# Minibinder variants against VapD

The target was virulence-associated protein VapD from Pseudomonadota.

Target sequence: MKTRRPKRDLPQGHETDSLARRHIPNRPVWGKRVYAICFDLDTETLKNQYHNASWQNGYQDIARVLERHGFDRQQGSVSFGNDQVDPVRCVLAIQDVARGCPWFRAAVVDVRMPRIEENNDLLPALQPFP

Starting binder sequence: SDEEEARDEAEVKALERRVEAMPDGPAGEEVLFQLLQATLRRYKREAKRLGLPATRETMMTVLQWIYPEVDTALMERAVAVVMAQ

This is the structural model for those sequences.
């Protein structure tokens, strides 16, 4: 049996803290790649399986678990990892979510680990049209 | 422990740099195999510390996500080695 050679997109380390650098004007679009966790929940399943009527707290419950693994909740169901977070940590974090949130396996529709190259603010594009 | 995780991370990163530096061929494939094993040992040790399961299935998932273009047969071999440890 023949093993295949490694491919060019093997994981590589980066040294910069790209999230902290977002406050710098004219910051280059390059830098340390960030791994994120994004998920989509079926709200009817969440409602039915959550342990009380405050089922919307489920999103905060997930965020608290991910925070212990070095993630910071950005918007909605998206959390960005810090510069120590890699794919091994992402897998562990989502397994820990599933353990800490018994309803999660039933409610999750999709969960992904994107590698973020750029994170640009688009609010300026929402200026009123004449 | 945090010290064990840091040591495991350093081993993986060192092997990643070695894989990057190796020309294509059998020697590079051997270092890649060592990288897969080191990644799985790190996963297994940290999972154990956290009380999370580390199964053949989750180990395959870890490799498929981190190294998606690596031959699946090589992944299976690495999982088998680490499961036997």

Nothing here was measured: the structures were predicted, and the effect of each swap was inferred from a computed assessment of the interface.

Mutant 1. The swap R42→Y, in helix 2 of the binder, replaced an arginine that formed a salt bridge with target D86 and rested against V88. The mutant ranked better than the start and became the parent sequence, the basis for further swaps and comparisons. The tyrosine kept V88, hydrogen-bonded to D86 and reached target W30. Binder V12 and K13 also met W30, and binder E16 bonded to the backbone of target V29. Covering the tryptophan may have helped, although the whole binder moved, so the gain need not have come from the new ring itself.

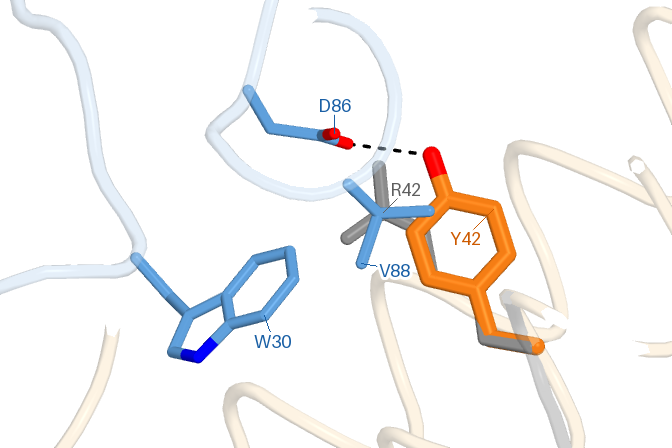
R42→Y with target W30, D86 and V88, the old binder laid onto the new pose, showing the old side chain in gray, the new in orange and target residues in blue. Each close-up shows one of several predicted models, with close polar atoms joined by dashes; only those that persist from model to model count as bonds in the text.

Mutant 2. D24→L changed a binder loop residue that had no lasting contact with the target. The swap was predicted to be harmless but no improvement, and the parent sequence stayed as it was. The leucine lay against target R22, a contact outside the main site that apparently added little.

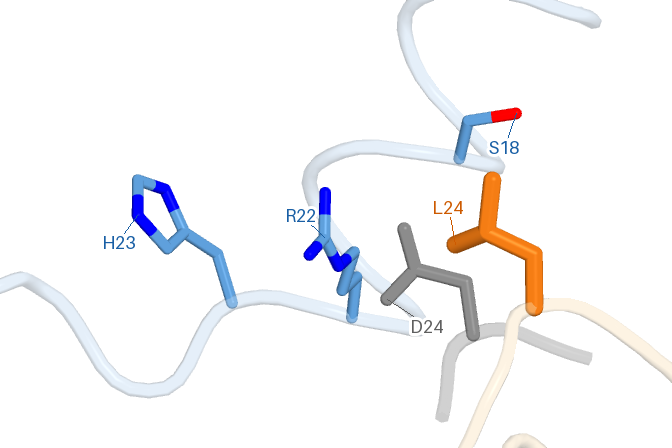
D24→L with target S18, R22 and H23.

Mutant 3. In helix 3, I66→A shortened a side chain that touched target V29 and P87. This was predicted to be helpful and was carried forward. The alanine still met P87 and now touched target W30. Elsewhere, binder K13, E16 and L50 lost their respective contacts with target W30, V29 and H69. Since the design improved despite those losses, the smaller side chain may have let helix 3 settle more comfortably against the target.

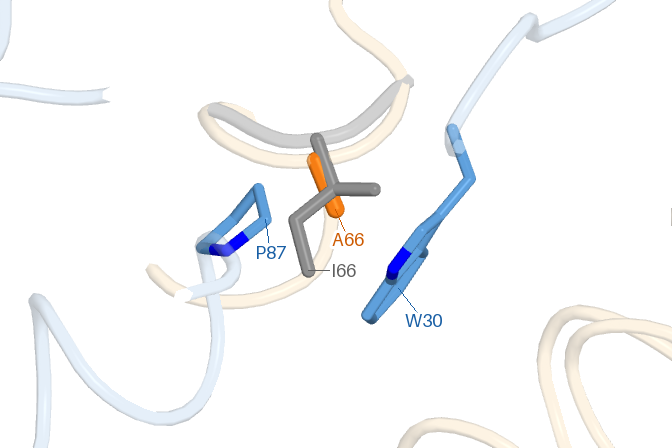
I66→A with target W30 and P87, the old binder superposed on the new pose.

Mutant 4. V19→K in helix 1 was combined with P23→M in the following loop, where neither original residue touched the target consistently. The pair ranked worse than the parent sequence and was dropped. Neither new residue made a stable contact, so the interface offered no explanation. A charge in place of valine, or the loss of a rigid proline, could have unsettled the binder's own shape, but the swaps were not tested separately.

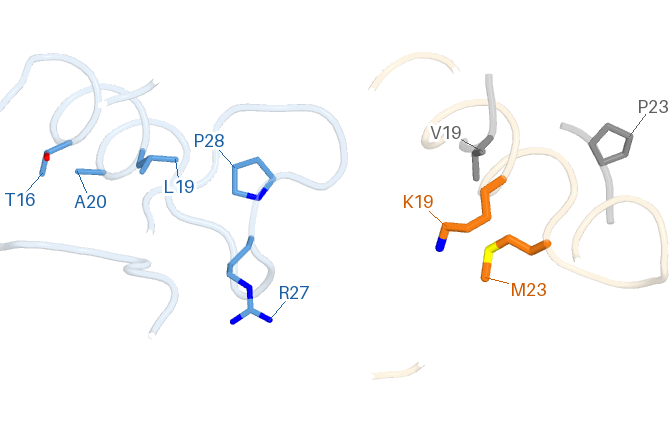
V19→K and P23→M with target T16, L19, A20, R27 and P28.

Mutant 5. L52→V trimmed a binder loop residue that nestled among target L92, Q95, D96 and R99. Affinity was expected to stay about the same, and leucine was retained. The valine reached only Q95 and R99. The hydrogen bonds from binder Y42 to target D86 and from binder G51 to target R99 disappeared, while binder L50 gained target H69 and binder E9 moved away from the similarly charged D86. These gains and losses may have offset each other.

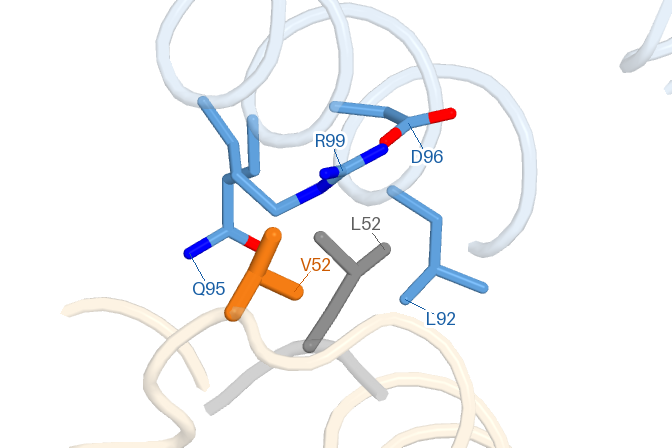
L52→V with target L92, Q95, D96 and R99.

Mutant 6. Y42→F removed the hydroxyl from the binder tyrosine that touched target W30, D86 and V88 and hydrogen-bonded to D86. The mutant ranked about level with the parent sequence, which kept its tyrosine. Phenylalanine contacted only V88, and target R89 traded its salt bridge with binder E46 for one with binder E9. The hydrogen bond to D86 therefore seemed dispensable, at least when nearby charges could rearrange.

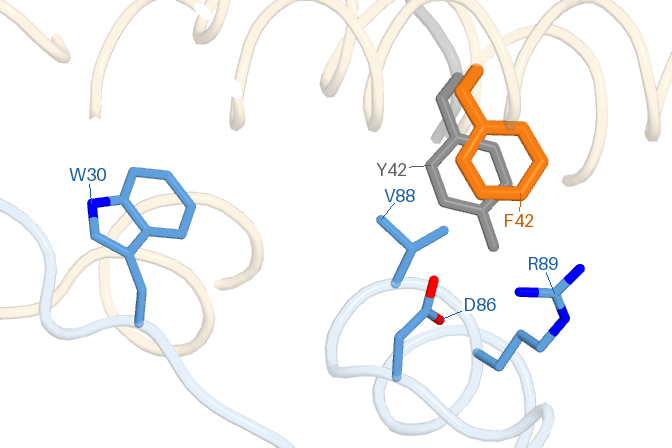
Y42→F with target W30, D86, V88 and R89.

Mutant 7. A21→E changed a helix 1 residue with no regular target partner, and T58→I changed a helix 3 residue lying against target Q95. Together they were expected to reduce affinity greatly, and both were discarded. The glutamate only grazed target R27, and the isoleucine stayed on Q95. In the shifted pose, binder D24 paired with R27 and binder L32 and D71 met target N26, while the hydrogen bonds from binder Y42 and G51 were lost. Mutant 5 had lost those same bonds without penalty, so they did not readily explain the drop, and neither swap could be blamed alone.

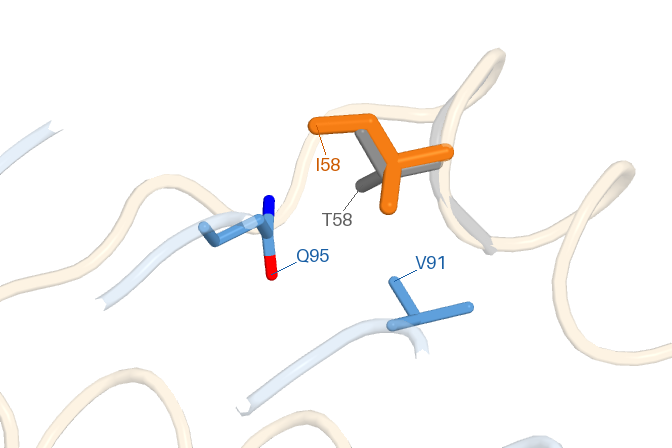
T58→I with target V91 and Q95, the old binder overlaid on the new pose.

Mutant 8. P53→A replaced a binder loop proline that made a backbone hydrogen bond to target Q95. The prediction was neutral, leaving the parent sequence unchanged. Alanine made the same bond, and binder E69 picked up a salt bridge with target R27. A main-chain interaction can survive a change of side chain, which probably explained the tolerance.

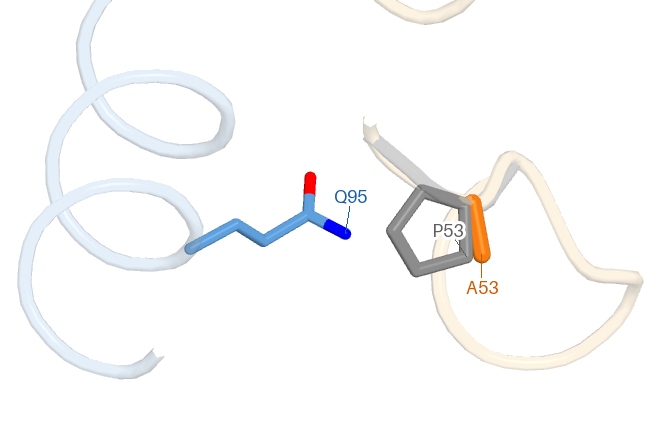
P53→A with target Q95.

Mutant 9. In helix 2, L35→Y put a larger, aromatic residue where leucine had only brushed target P28. The swap was predicted to be harmful and was not kept. The tyrosine reached target W30, as did binder V19 and E20, and V19 also met P28, while binder Y42 lost its hydrogen bond to target D86. The bulky ring may have pushed the binder into a less favorable position. More contact with W30 was evidently not enough to improve a design.

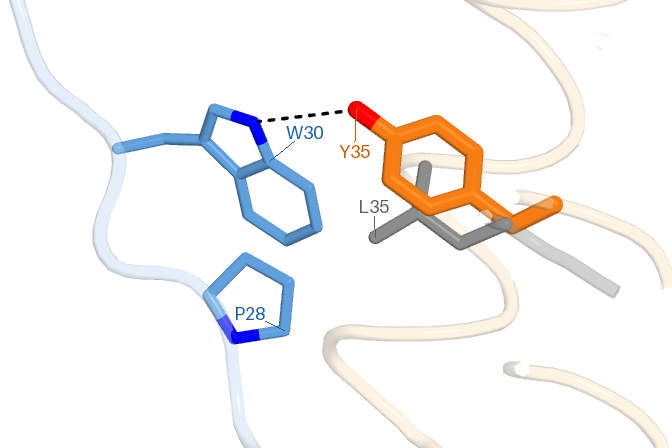
L35→Y with target P28 and W30.

Mutant 10. E9→I removed a helix 1 glutamate that sat near the negative charge of target D86, and W65→N replaced a helix 3 tryptophan that leaned on target M113. The combination was expected to enhance affinity, and both swaps entered the parent sequence. The isoleucine made only glancing contact with D86, while the asparagine still touched M113. Relief of charge repulsion was a plausible reason, but a smaller residue on helix 3 might also have eased the fit, and neither swap was tested alone.

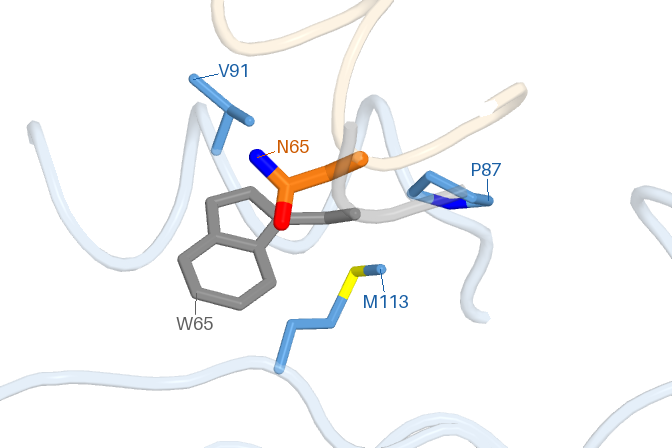
W65→N with target P87, V91 and M113.

Mutant 11. E5→R reversed the charge of a helix 1 residue that formed a salt bridge with target R89. Alongside it, L50→A shortened a helix 2 residue that touched target L92 and made a backbone hydrogen bond to target R99. The ranking hardly moved, and neither swap was adopted. The new arginine sat near the positive charge of R89, while the alanine lost L92 but kept the backbone bond. Both changes looked unfavorable chemically, so the result suggested that these side-chain contacts mattered little.

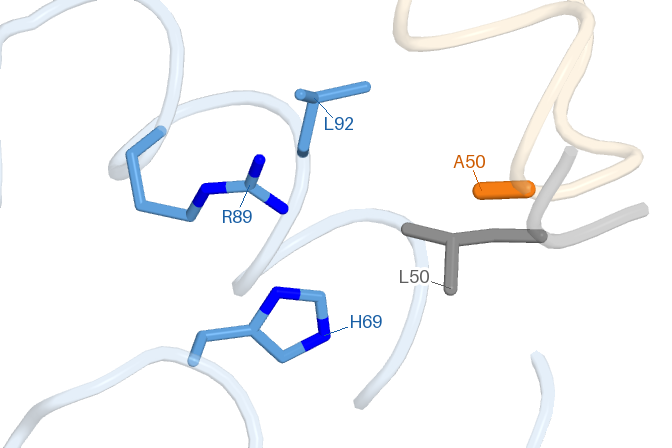
L50→A with target H69, R89 and L92.

Mutant 12. Y42→R restored the starting residue in place of the tyrosine that contacted target W30, D86 and V88. The reversion was predicted to be harmless, with no gain, so tyrosine stayed. Arginine recovered the salt bridge with D86 and touched V88, though it lay near the positive target R89. Target W30 lost binder V12 and Y67 but gained binder V19 and E20. The advantage of tyrosine in mutant 1 thus appeared to depend on the surrounding sequence, which had since changed at positions 9, 65 and 66.

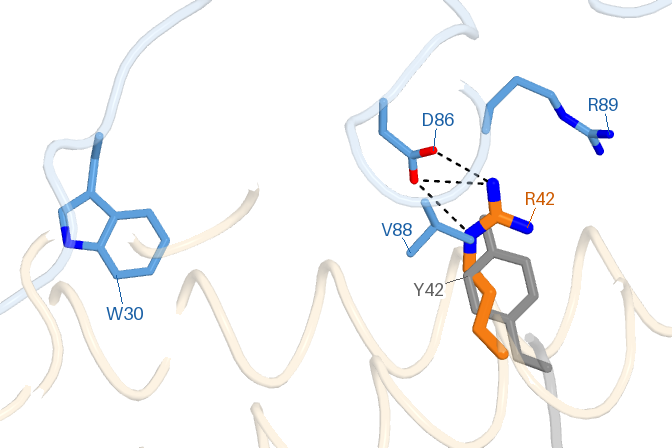
Y42→R with target W30, D86, V88 and R89.

Mutant 13. P53→L placed a larger hydrophobic residue at the loop position that bonded through its backbone to target Q95. It ranked about the same as the parent sequence and was set aside. Leucine preserved the bond, as alanine had, supporting the view that this position contributed through its main chain.

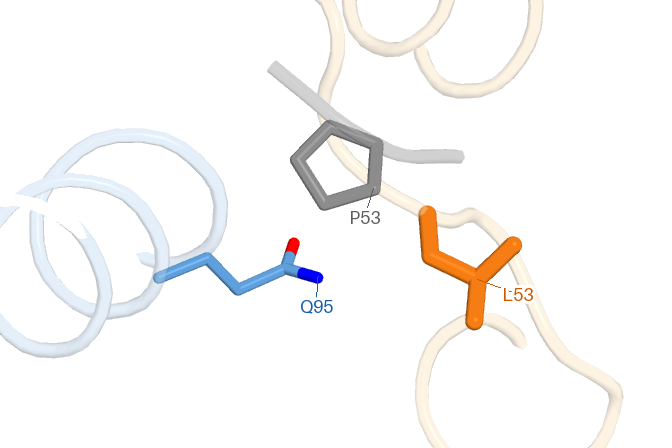
P53→L with target Q95.

Mutant 14. Y67→T removed an aromatic ring from a binder loop, where it had rested on target P28 and W30. No appreciable change in affinity was predicted, and the parent sequence stood. Threonine made no persistent contact with the target. The ring's contribution was probably small, perhaps because other binder residues also covered this target loop.

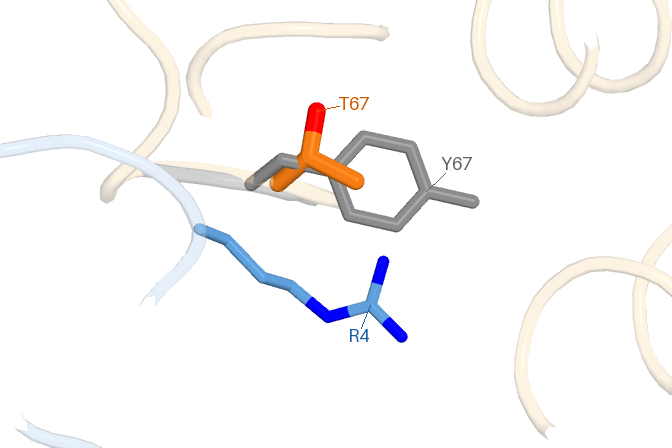
Y67→T with target R4, the old binder superposed on the new pose.

Mutant 15. I9→L exchanged the helix 1 isoleucine, which only skimmed target D86, for its isomer. This swap was predicted to be neutral and was not carried forward. Leucine reached target W30 without any evident benefit. The similar ranking of the two uncharged residues fitted the idea that avoiding a negative charge near D86 mattered more than exact shape, though it did not prove it.

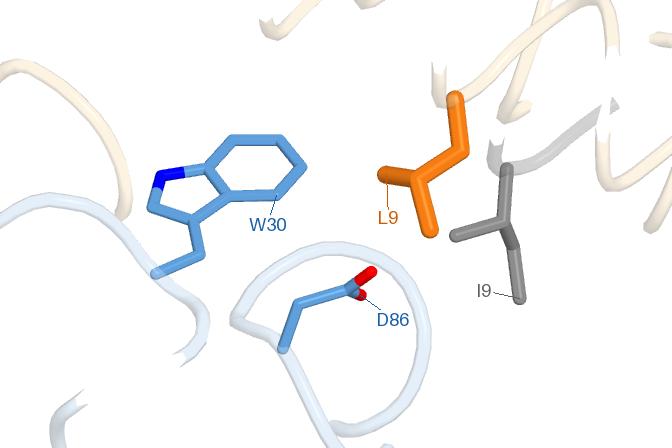
I9→L with target W30 and D86.

Mutant 16. E20→Q neutralized a helix 1 glutamate that lay against target R27 and formed a salt bridge with it, while G28→R changed a helix 2 glycine with no sustained target contact. The mutant ranked alongside the parent sequence and did not replace it. The glutamine lightly touched target R27 and P28, and the arginine found no stable partner. The salt bridge seemed to be worth little, as is common for ion pairs exposed to water.

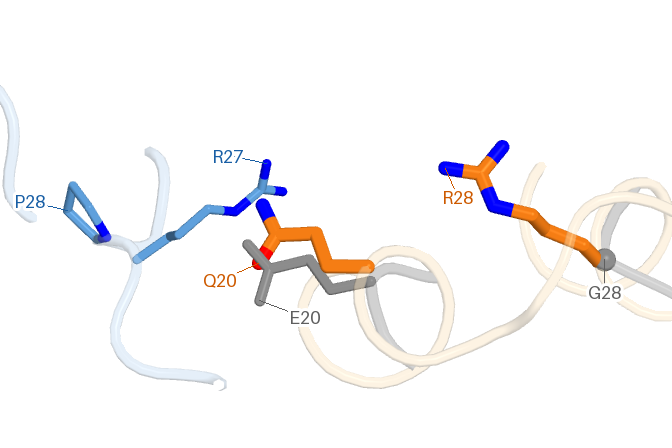
E20→Q and G28→R with target R27 and P28, the old binder laid onto the new pose.

The best design overall was mutant 10, which carried E9→I, R42→Y, W65→N and I66→A. It ranked far better than the start, and its interface was predicted with confidence.

Final binder sequence: SDEEEARDIAEVKALERRVEAMPDGPAGEEVLFQLLQATLRYYKREAKRLGLPATRETMMTVLQNAYPEVDTALMERAVAVVMAQ

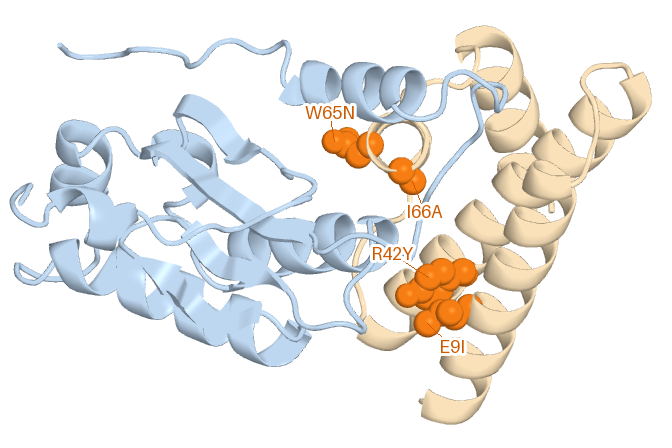
The whole final complex, with the target in pale blue, the binder in pale orange and the side chains that differ from the start as orange spheres.

The predictions favored a binder that covered the hydrophobic face of the target helix at P87, V88, V91 and L92, using binder Y42, Y43, L52, V62 and A66. Around this patch, binder Y43 hydrogen-bonded to target Q95, binder E46 paired with target R89, and the backbone of binder L50, G51 and P53 engaged target R99 and Q95. Binder Y43, E46 and V62 were never varied, so their roles rested on the modelled structure alone. The target loop holding P28 and W30 offered a neighboring surface, met by binder V12, V19, L35, T39, Y42 and Y67.

Among the side chains tried, the predictions favored a small residue at binder position 66, and an uncharged aliphatic residue at 9 together with asparagine at 65. Tyrosine suited position 42, although phenylalanine and arginine matched it in later backgrounds. Positions 24, 52, 53 and 67 tolerated their swaps, and the salt bridges from binder E5 and E20 appeared optional. The predictions disfavored tyrosine at 35, V19→K with P23→M and, most strongly, A21→E with T58→I. Every mutant shifted the pose and added contacts often brought no gain, so the overall fit seemed to matter more than any single new contact.